# Shaping an antibody against an AlpA family phage regulatory protein

A leucine sits in a short loop just beyond the end of a helix, offering a greasy side chain amid backbone groups that can form hydrogen bonds. It belongs to our target, an AlpA family phage regulatory protein from Thermodesulfobacteriota. Every structure and outcome here is predicted, and none rests on a measurement.

Target: MQKQKQHQPTEAPPSPSPPATVNPKSLLRLPQVLELIPVSRSAWWAGVKSGLYPAPVKLSANVTCWRASDILEITEGSRHE

Starting antibody Fv: VH: EVQLQQPGPVLVKPGPSVKISCKASGFTSTSSATHWVKQSHGKSLEWIGLVWHNDGETYYNQQFKGKATLTVDTSSSTAYMDLNSLTSEDSAVYYCTRYIGGPQLKEVWGTGTTVTVSS VL: QIVLTQSPALMAASPGEKVTITCSVSSSIDTLFLHWYQQKSETSPKPWIYGASNLASGVPVRFSGSGSGTSYSLTISSMEAEDAATYYCQQLYEYPLTFGGGTKLEIK

A model of the two together, with the target as the first chain:
């Protein structure tokens, strides 16, 4: 259910870029993730399923999120100091 | 640098099991999965399955269900593959791989563990 | 399951020749999920091209990837001796994840 469960997205909506300041400790729902990583919903879920993208976090049975820090790793690159 | 460390070659008898480790260094996120891949001599690569580091959830290629068991130890960033009921057909190089993120969706491969099953 | 068929299985090329290796996919996939690997003898496969057309870090610009749907290719614009290796395609679009049978490229 979790990582394989995919909603049937038909296409990602066009979204404005969010402000650059995203709290790395926050959780993002799928629309916010797709604003940062502009792939279709179906491509996102296929990537989660195959391990290309990070695992989600379930806040509850019906609420699936991603750690902003995991998403920012994809958009900004891994930085290790 | 992220590296996946695997043990060196192992020689085992048919019948018992072997457990192969894959330890990540330079990477501590639990939001990724470790994949396992088999390469028999002279043959292509076969995906065995994956295990998620955050919750231990697994998915197996049907061909390896019952043969391989994938587990993780999150505290040590280590994944394991246990191969049971060994036969000569299990002789192969076994790789672990992991997607570690970044703009290029970087994938790291372990150095491989050669398993030789001999009577 | 999705079957990847590589062609040719074996080929040789002289230095400077253009090389094209193909990967045929049994059902259409999103290009994001088609990867290529280079493997030299006695080493792990190295990520080479990801998402059908993007070069992995350190891959020489003489390499390129293209394709969509069911047909993908890896091209070397001018063969060099160091390019002799086996090349694999992989799909990660659906389970089970699958690899092509490989193309062994030799230098003449």
């Amino acid at each position: 259910m979790q990582k394989q469960k995919q909603h049937q997205p038909t296409e990602a909506p066009p979204s404005p870029s969010p402000p650059a300041t995203v709290n790395p400790k926050s959780l993002l729902r799928l629309p916010q993730v797709l604003e940062l990583i502009p792939v279709s919903r179906s491509a996102w879920w296929a990537g989660v399923k195959s391990g290309l993208y990070p695992a989600p976090v379930k806040l509850s049975a019906n609420v699936t999120c991603w750690r902003a820090s995991d998403i920012l790793e994809i958009t900004e690159g891994s930085r290790h100091e | 640098e992220v590296q996946l460390q695997q043990p060196g070659p192992v020689l085992v008898k048919p019948g018992p099991s072997v457990k192969i480790s894959c330890k990540a260094s330079g990477f501590t996120s639990t939001s990724s999965a470790t994949h396992w891949v088999k390469q028999s001599h002279g043959k292509s690569l076969e995906w065995i399955g994956l295990v998620w580091h955050n919750d231990g959830e697994t998915y197996y290629n049907q061909q390896f269900k019952g043969k391989a068991t994938l587990t993780v130890d999150t505290s040590s960033s280590t994944a394991y593959m246990d191969l049971n009921s060994l036969t000569s057909e299990d002789s192969a190089v076994y790789y672990c791989t992991r997607y570690i993120g970044g703009p290029q969706l970087k994938e790291v491969w372990g150095t491989g563990t050669t398993v030789t099953v001999s009577s | 399951q999705i079957v990847l068929t590589q062609s040719p299985a074996l080929m040789a090329a002289s230095p400077g020749e253009k090389v094209t290796i193909t990967c045929s996919v049994s059902s259409s996939i999103d290009t994001l999920f088609l990867h290529w690997y280079q493997q030299k003898s006695e080493t792990s496969p190295k990520p080479w091209i990801y998402g059908a057309s993007n070069l992995a870090s350190g891959v020489p610009v003489r390499f390129s990837g293209s394709g969509s749907g069911t047909s993908y290719s890896l091209t070397i614009s001018s063969m060099e001796a160091e390019d002799a290796a086996t090349y694999y395609c992989q799909q990660l679009y659906e389970y089970p994840l699958t690899f092509g049978g490989g193309t062994k490229l030799e230098i003449k």

Numbering runs sequentially along each chain, and antibody residues are marked heavy or light. That leucine, target L52, meets heavy Y99 and L105 and light L32 and F33. Nearby, heavy H35 and the backbone of light L92 hydrogen-bond to target S50. Each round modifies the incumbent, the best design so far, and replacements carry forward only if they beat it.

## Round 1

What happens with heavy Y99F and light Y95E? The modelled interface deteriorates, leaving no reliable pose. Heavy Y99 loses only a hydroxyl, but light Y95 loses a ring that rests on target K49 and hydrogen-bonds to its backbone. The pair fails even though glutamate complements lysine's charge.

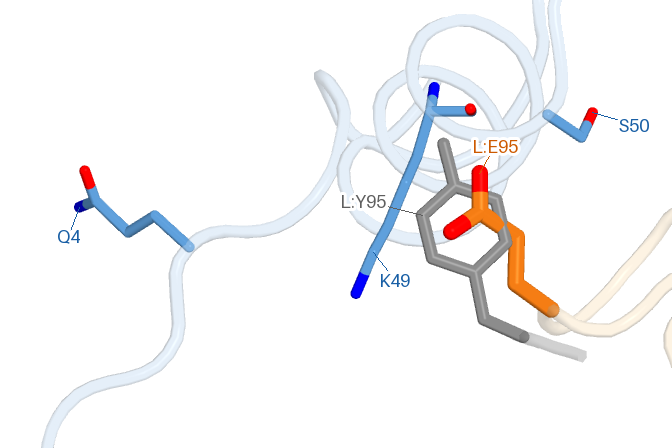
Light Y95E near target K49 and S50, with the old side chain gray, the new one orange and target residues blue. The close-ups each come from a single predicted structure, whose polar contacts are dashed; only those that persist from model to model count as bonds in the text.

## Round 2

Is there room for heavy S31W and light L32F? The calculation disfavors them and cannot place the antibody confidently. Heavy S31 hydrogen-bonds to target D70 and, backbone to backbone, to A55, while light L32 lies against target L52 and Y53. Larger rings may crowd either spot.

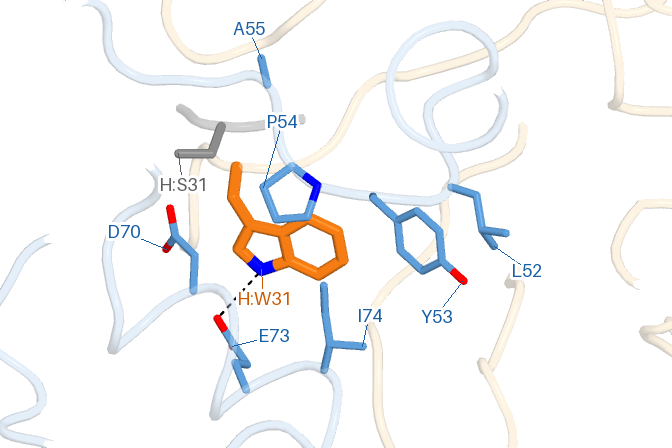
Heavy S31W beside target P54, A55 and D70.

## Round 3

How about heavy S29T/P103G? The prediction hardly moves. Threonine, like serine, only grazes target D70. Glycine trades proline's packing against target G77 for a faint touch on I74, suggesting that the proline ring is dispensable.

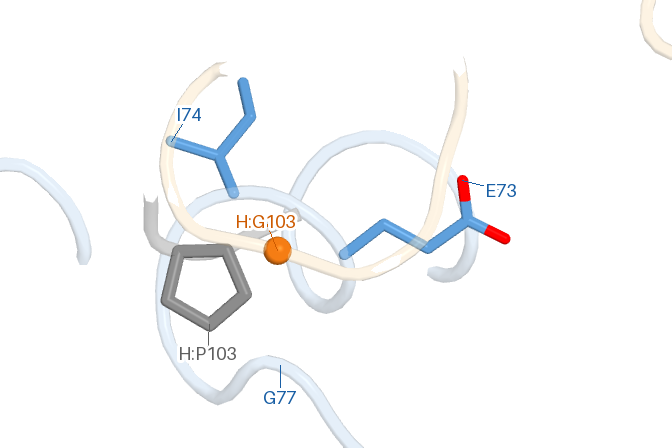
Heavy P103G near target I74 and G77, with the old binder overlaid on the new pose.

## Round 4

What do heavy S29H and light Y93I bring? No appreciable predicted change. The histidine hydrogen-bonds to target E73, but heavy L105 leaves target L52, and these effects may cancel. Light position 93 skims target A46 either way.

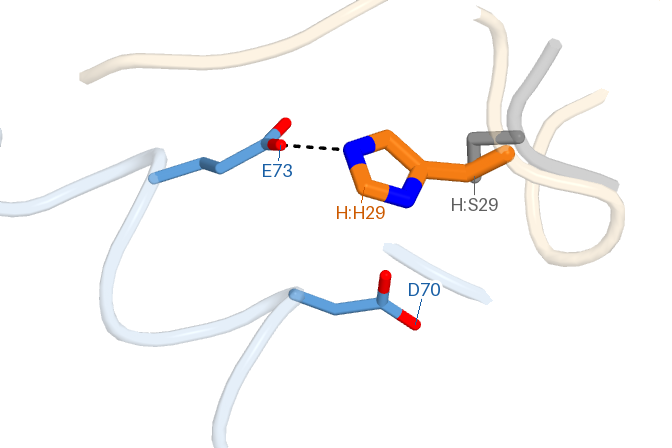
Heavy S29H with target D70 and E73.

## Round 5

Does heavy S29Q/L105V tip the balance? The calculation finds a tie. Glutamine hydrogen-bonds to target D70, and the pose shifts: heavy position 105 moves from target L52 to G77, while heavy P103 moves from target G77 to L52 and Y53. Packing seems merely redistributed.

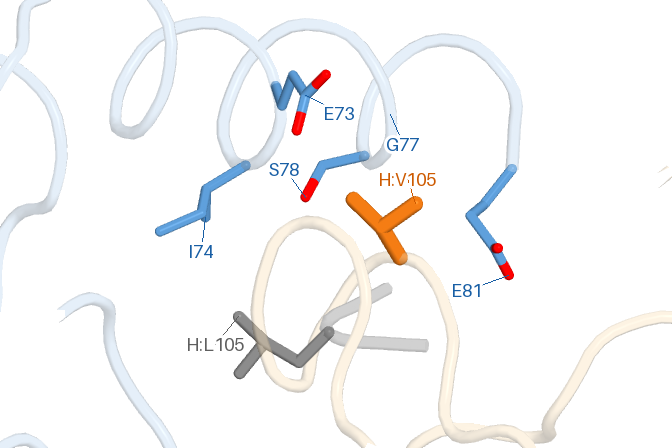
Heavy L105V near target I74 and G77, with the old binder overlaid on the new pose.

## Round 6

What if heavy K106S accompanies light Y95E? The predicted effect is negative, and the pose is uncertain. Heavy K106 has no steady target contact, so suspicion falls on losing the light tyrosine's hold on target K49, though neither replacement is tested alone.

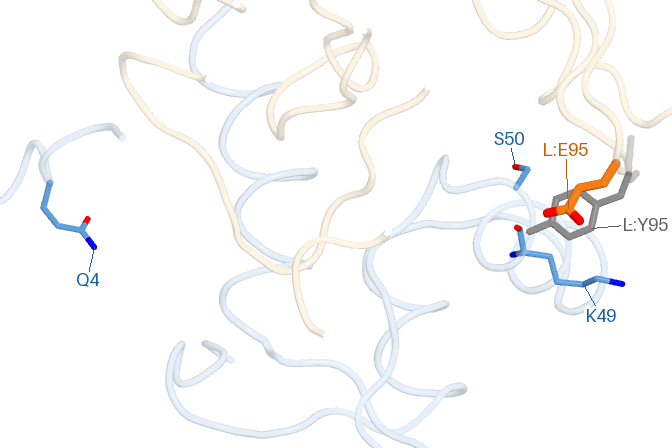
Light Y95E beside target K49 and S50.

## Round 7

Where does heavy P103T/L105M leave us? About level with the incumbent in the model. Threonine preserves the packing against target G77, whereas methionine drops leucine's contact with target L52 and finds no steady substitute. That contact appears to matter little.

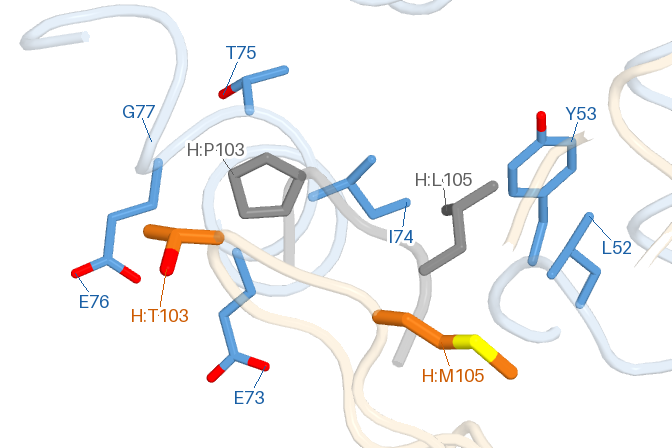
Heavy P103T/L105M with target L52, Y53 and G77.

## Round 8

How do heavy S31T and light L97F fare? They make a poorer predicted binder, with no dependable pose. Threonine keeps a hydroxyl but adds a methyl near target A55 and D70, and phenylalanine enlarges a side chain already against target S50. Either site may be too tight.

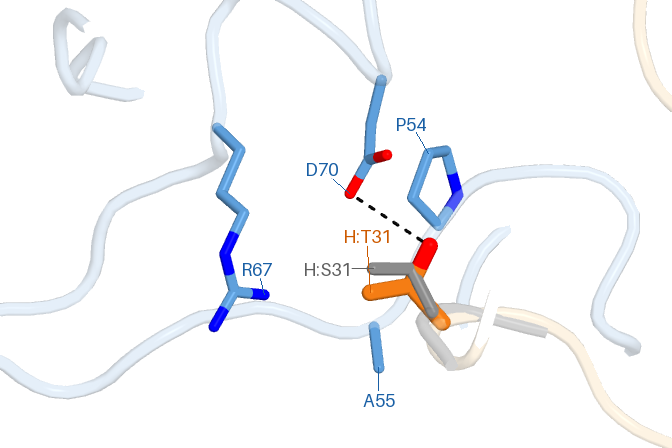
Heavy S31T near target A55, R67 and D70.

## Round 9

What follows from heavy W52E/N54D? A large predicted loss, with the placement unresolved. The tryptophan covers target V48, G51 and A55, while the asparagine only brushes target A55 and P56. Carboxylates probably suit this nonpolar patch badly, since burying charge is costly.

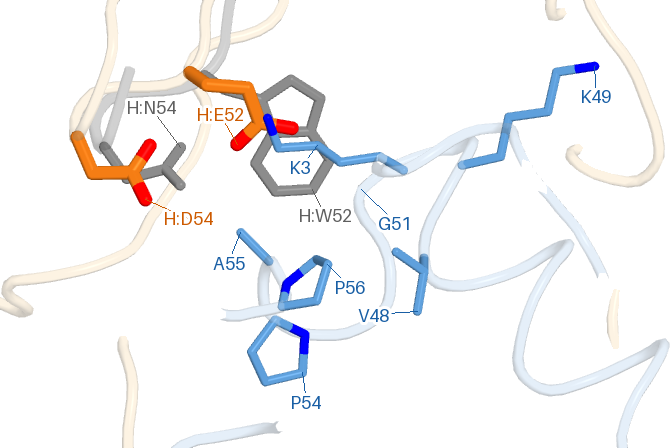
Heavy W52E/N54D overlaid on the earlier pose, near target V48, G51, A55 and P56.

## Round 10

And heavy W52Y with light L92I? The calculation strongly disfavors them and settles on no clear pose. Tyrosine may cover the nonpolar patch less fully than tryptophan. Isoleucine, branching close to the main chain, could also disturb the backbone hydrogen bond to target S50.

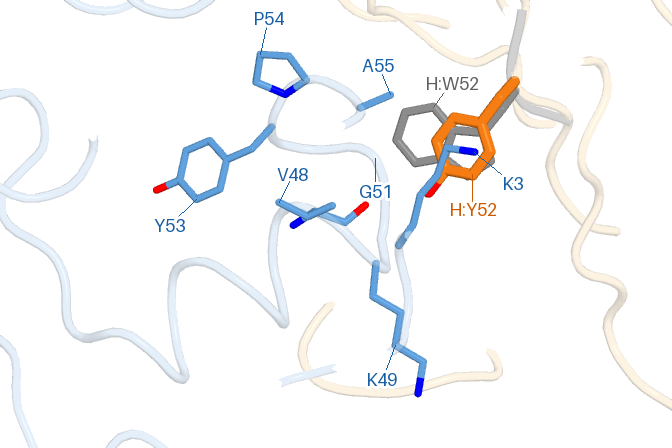
Heavy W52Y overlaid on the earlier pose, near target V48, G51 and A55.

## Round 11

What does heavy Y99D/P103R do? The modelled interface deteriorates sharply, and no trustworthy pose remains. Charged groups replace rings that rest on target L52 and G77. Aspartate beside a leucine is a plausible culprit, although arginine may contribute.

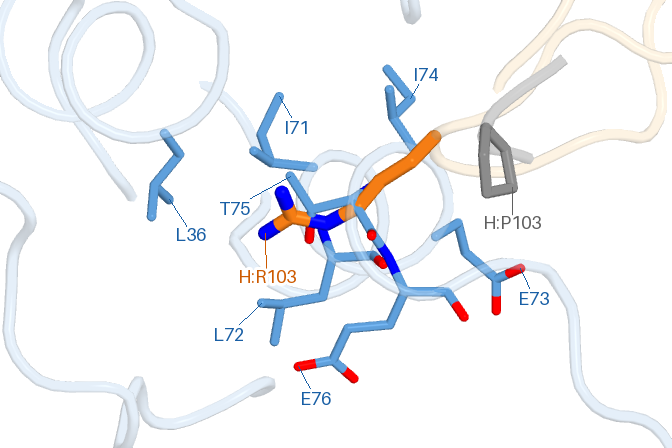
Heavy P103R overlaid on the earlier pose, near target E73, I74 and E76.

## Round 12

Does heavy N54S/P103K matter? The predicted effect is neutral. Serine still brushes target A55, and lysine gives up target G77 to graze I74. Both positions appear peripheral.

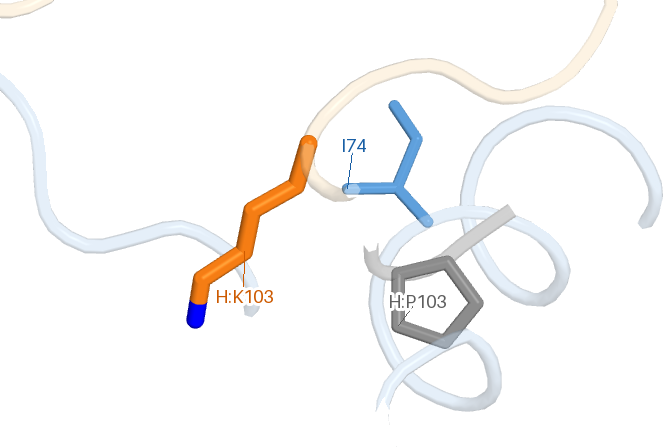
Heavy P103K near target I74, with the old binder overlaid on the new pose.

## Round 13

What should we expect from heavy S31R/Y59R? The result is a predicted loss, without a credible pose. Arginine could in principle pair with target D70, but may not fit where serine makes its close hydrogen bonds. Heavy Y59 has no steady target contact, so its share is unclear.

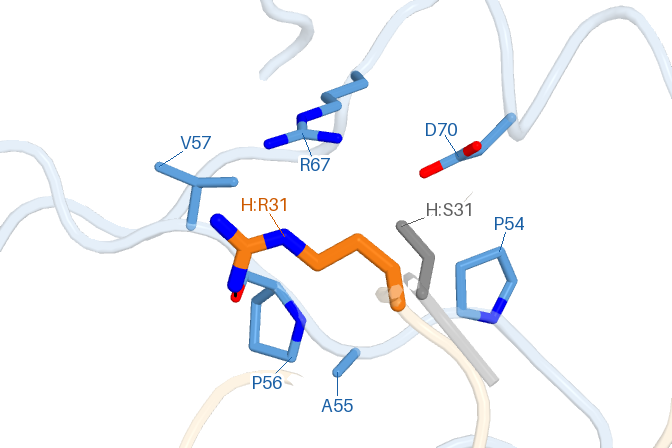
Heavy S31R among target A55, R67 and D70.

## Round 14

How does the site receive heavy D55N and light L97N? The pair is disfavored by the calculation, and the placement becomes doubtful. Heavy D55 makes no lasting target contact, while light L97 sits against target S50, where a polar amide may pack less well.

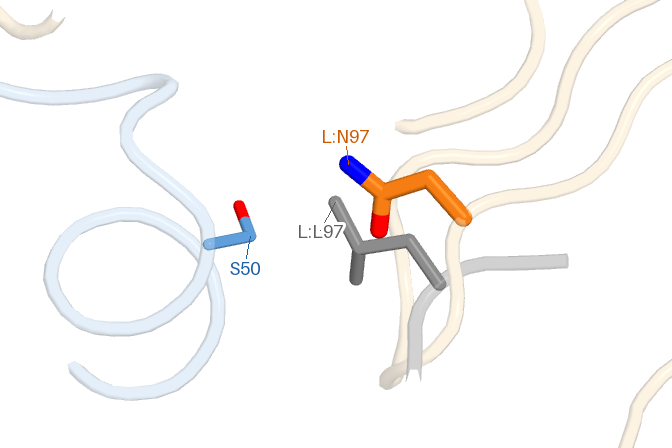
Light L97N beside target S50.

## Round 15

What comes of heavy G101Y with light Y95E? A large predicted gain, making this the new incumbent. Where glycine has no steady contact, tyrosine lies against target L52, Y53, P54 and I74 and hydrogen-bonds to the backbone of G51 and Y53. Heavy W52 also gains target P54 and heavy P103 gains target E76, while heavy L105 leaves target L52.

Light E95 still touches target K49 but loses the backbone hydrogen bond. Since it also appears in two losing pairs, the likelier source of the gain is heavy Y101, whose ring and polar groups suit a greasy surface edged with exposed backbone. Both replacements carry forward.

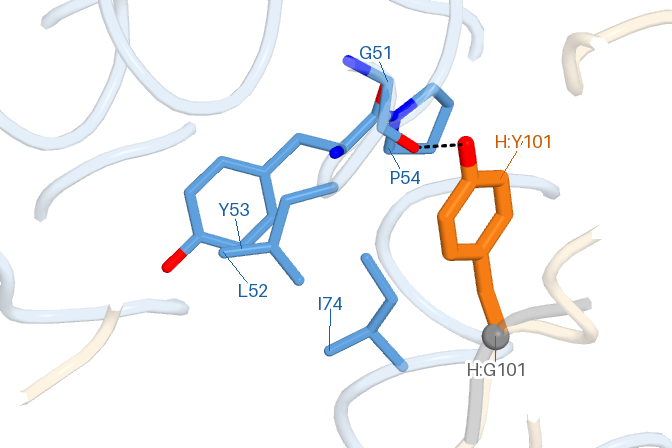
Heavy G101Y with target G51, L52, Y53, P54 and I74.

## Round 16

On this background, what does heavy T58A/Y99F do? The modelled interface improves, and both replacements join the incumbent. Phenylalanine meets target G51 and L52 just as tyrosine does, and heavy position 58 has no steady target contact either way. Heavy L105 regains target L52, while light E95 releases target K49. These contacts do not clearly explain the gain, and heavy Y99F is also part of the losing pair in round 1, so context may matter.

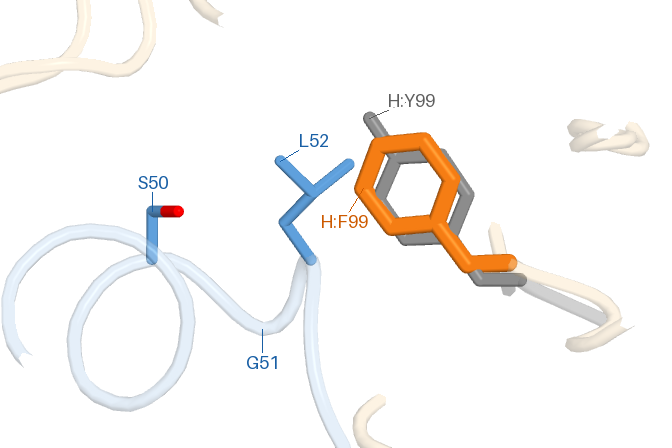
Heavy Y99F beside target S50, G51 and L52.

## Round 17

How does heavy Y101N/G102L compare? It is a far poorer predicted binder, with no convincing pose. Asparagine can hydrogen-bond but probably cannot span target L52, Y53, P54 and I74 as the ring does. Leucine also adds bulk where glycine skims target E73 and I74.

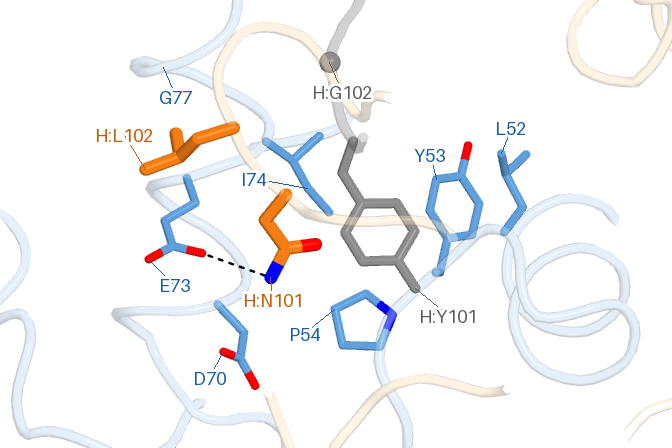
Heavy Y101N/G102L near target L52, Y53, P54, E73 and I74.

## Round 18

What about heavy G102N with light Y93T? The predicted effect is strongly negative. Asparagine settles against target E73, but heavy Y101 loses its packing on target Y53 and switches a hydrogen bond from the backbone of target G51 to that of L52. Heavy P103 leaves target E76, and light T93 only grazes target A46, which the incumbent's tyrosine lies against. Glycine may help seat heavy Y101, though the lost light-chain ring could matter too.

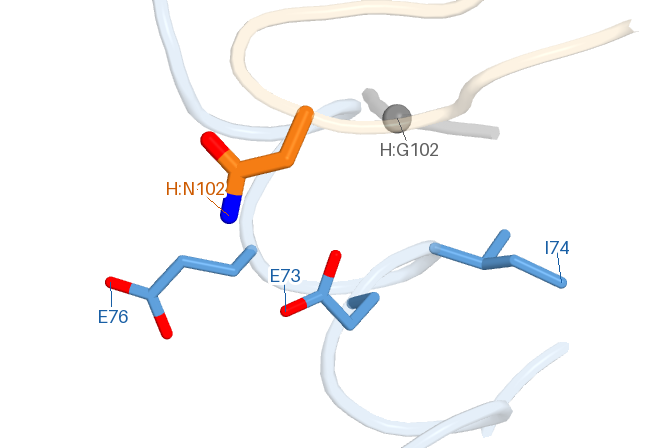
Heavy G102N with target E73, I74 and E76.

## What this target wants

The best design comes from round 16 and carries heavy T58A/Y99F/G101Y and light Y95E. It is a far better predicted binder than the start, with a confidently modelled interface.

Final design: VH: EVQLQQPGPVLVKPGPSVKISCKASGFTSTSSATHWVKQSHGKSLEWIGLVWHNDGEAYYNQQFKGKATLTVDTSSSTAYMDLNSLTSEDSAVYYCTRFIYGPQLKEVWGTGTTVTVSS VL: QIVLTQSPALMAASPGEKVTITCSVSSSIDTLFLHWYQQKSETSPKPWIYGASNLASGVPVRFSGSGSGTSYSLTISSMEAEDAATYYCQQLYEEPLTFGGGTKLEIK

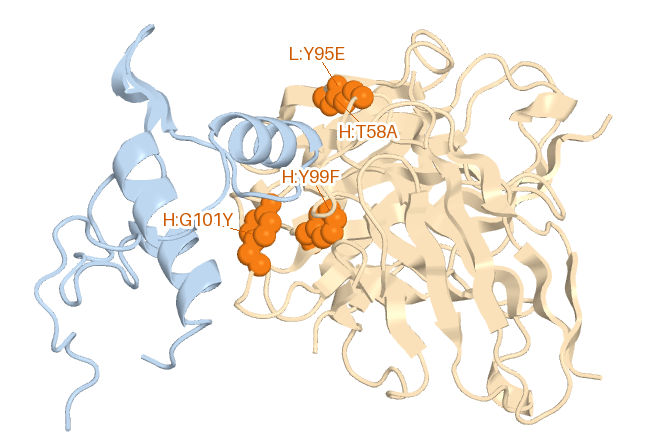
The whole final complex, with the target pale blue, the binder pale orange and side chains that differ from the start as orange spheres.

The predictions favor surrounding the target's S50 to A55 stretch with aromatic rings while hydrogen-bonding to its backbone. Tyrosine at heavy 101 does both. Heavy W52 covers target G51, P54 and A55, heavy F99 meets target G51 and L52, and light F33 links target L52 to the preceding helix.

Around this core, they favor a small serine at heavy 31 for target A55 and D70, and keeping heavy H35, light L92 and light L97 around target S50. Heavy G102 and light Y93 also seem worth preserving. Heavy positions 29, 103 and 105 accept several replacements without predicted benefit, and light E95 has no demonstrated value of its own.

Because replacements come in pairs, the warnings are inferences. The predictions argue against bulk at heavy 31 or 102, charge at heavy 52 or 99, and smaller side chains in place of heavy W52 or Y101.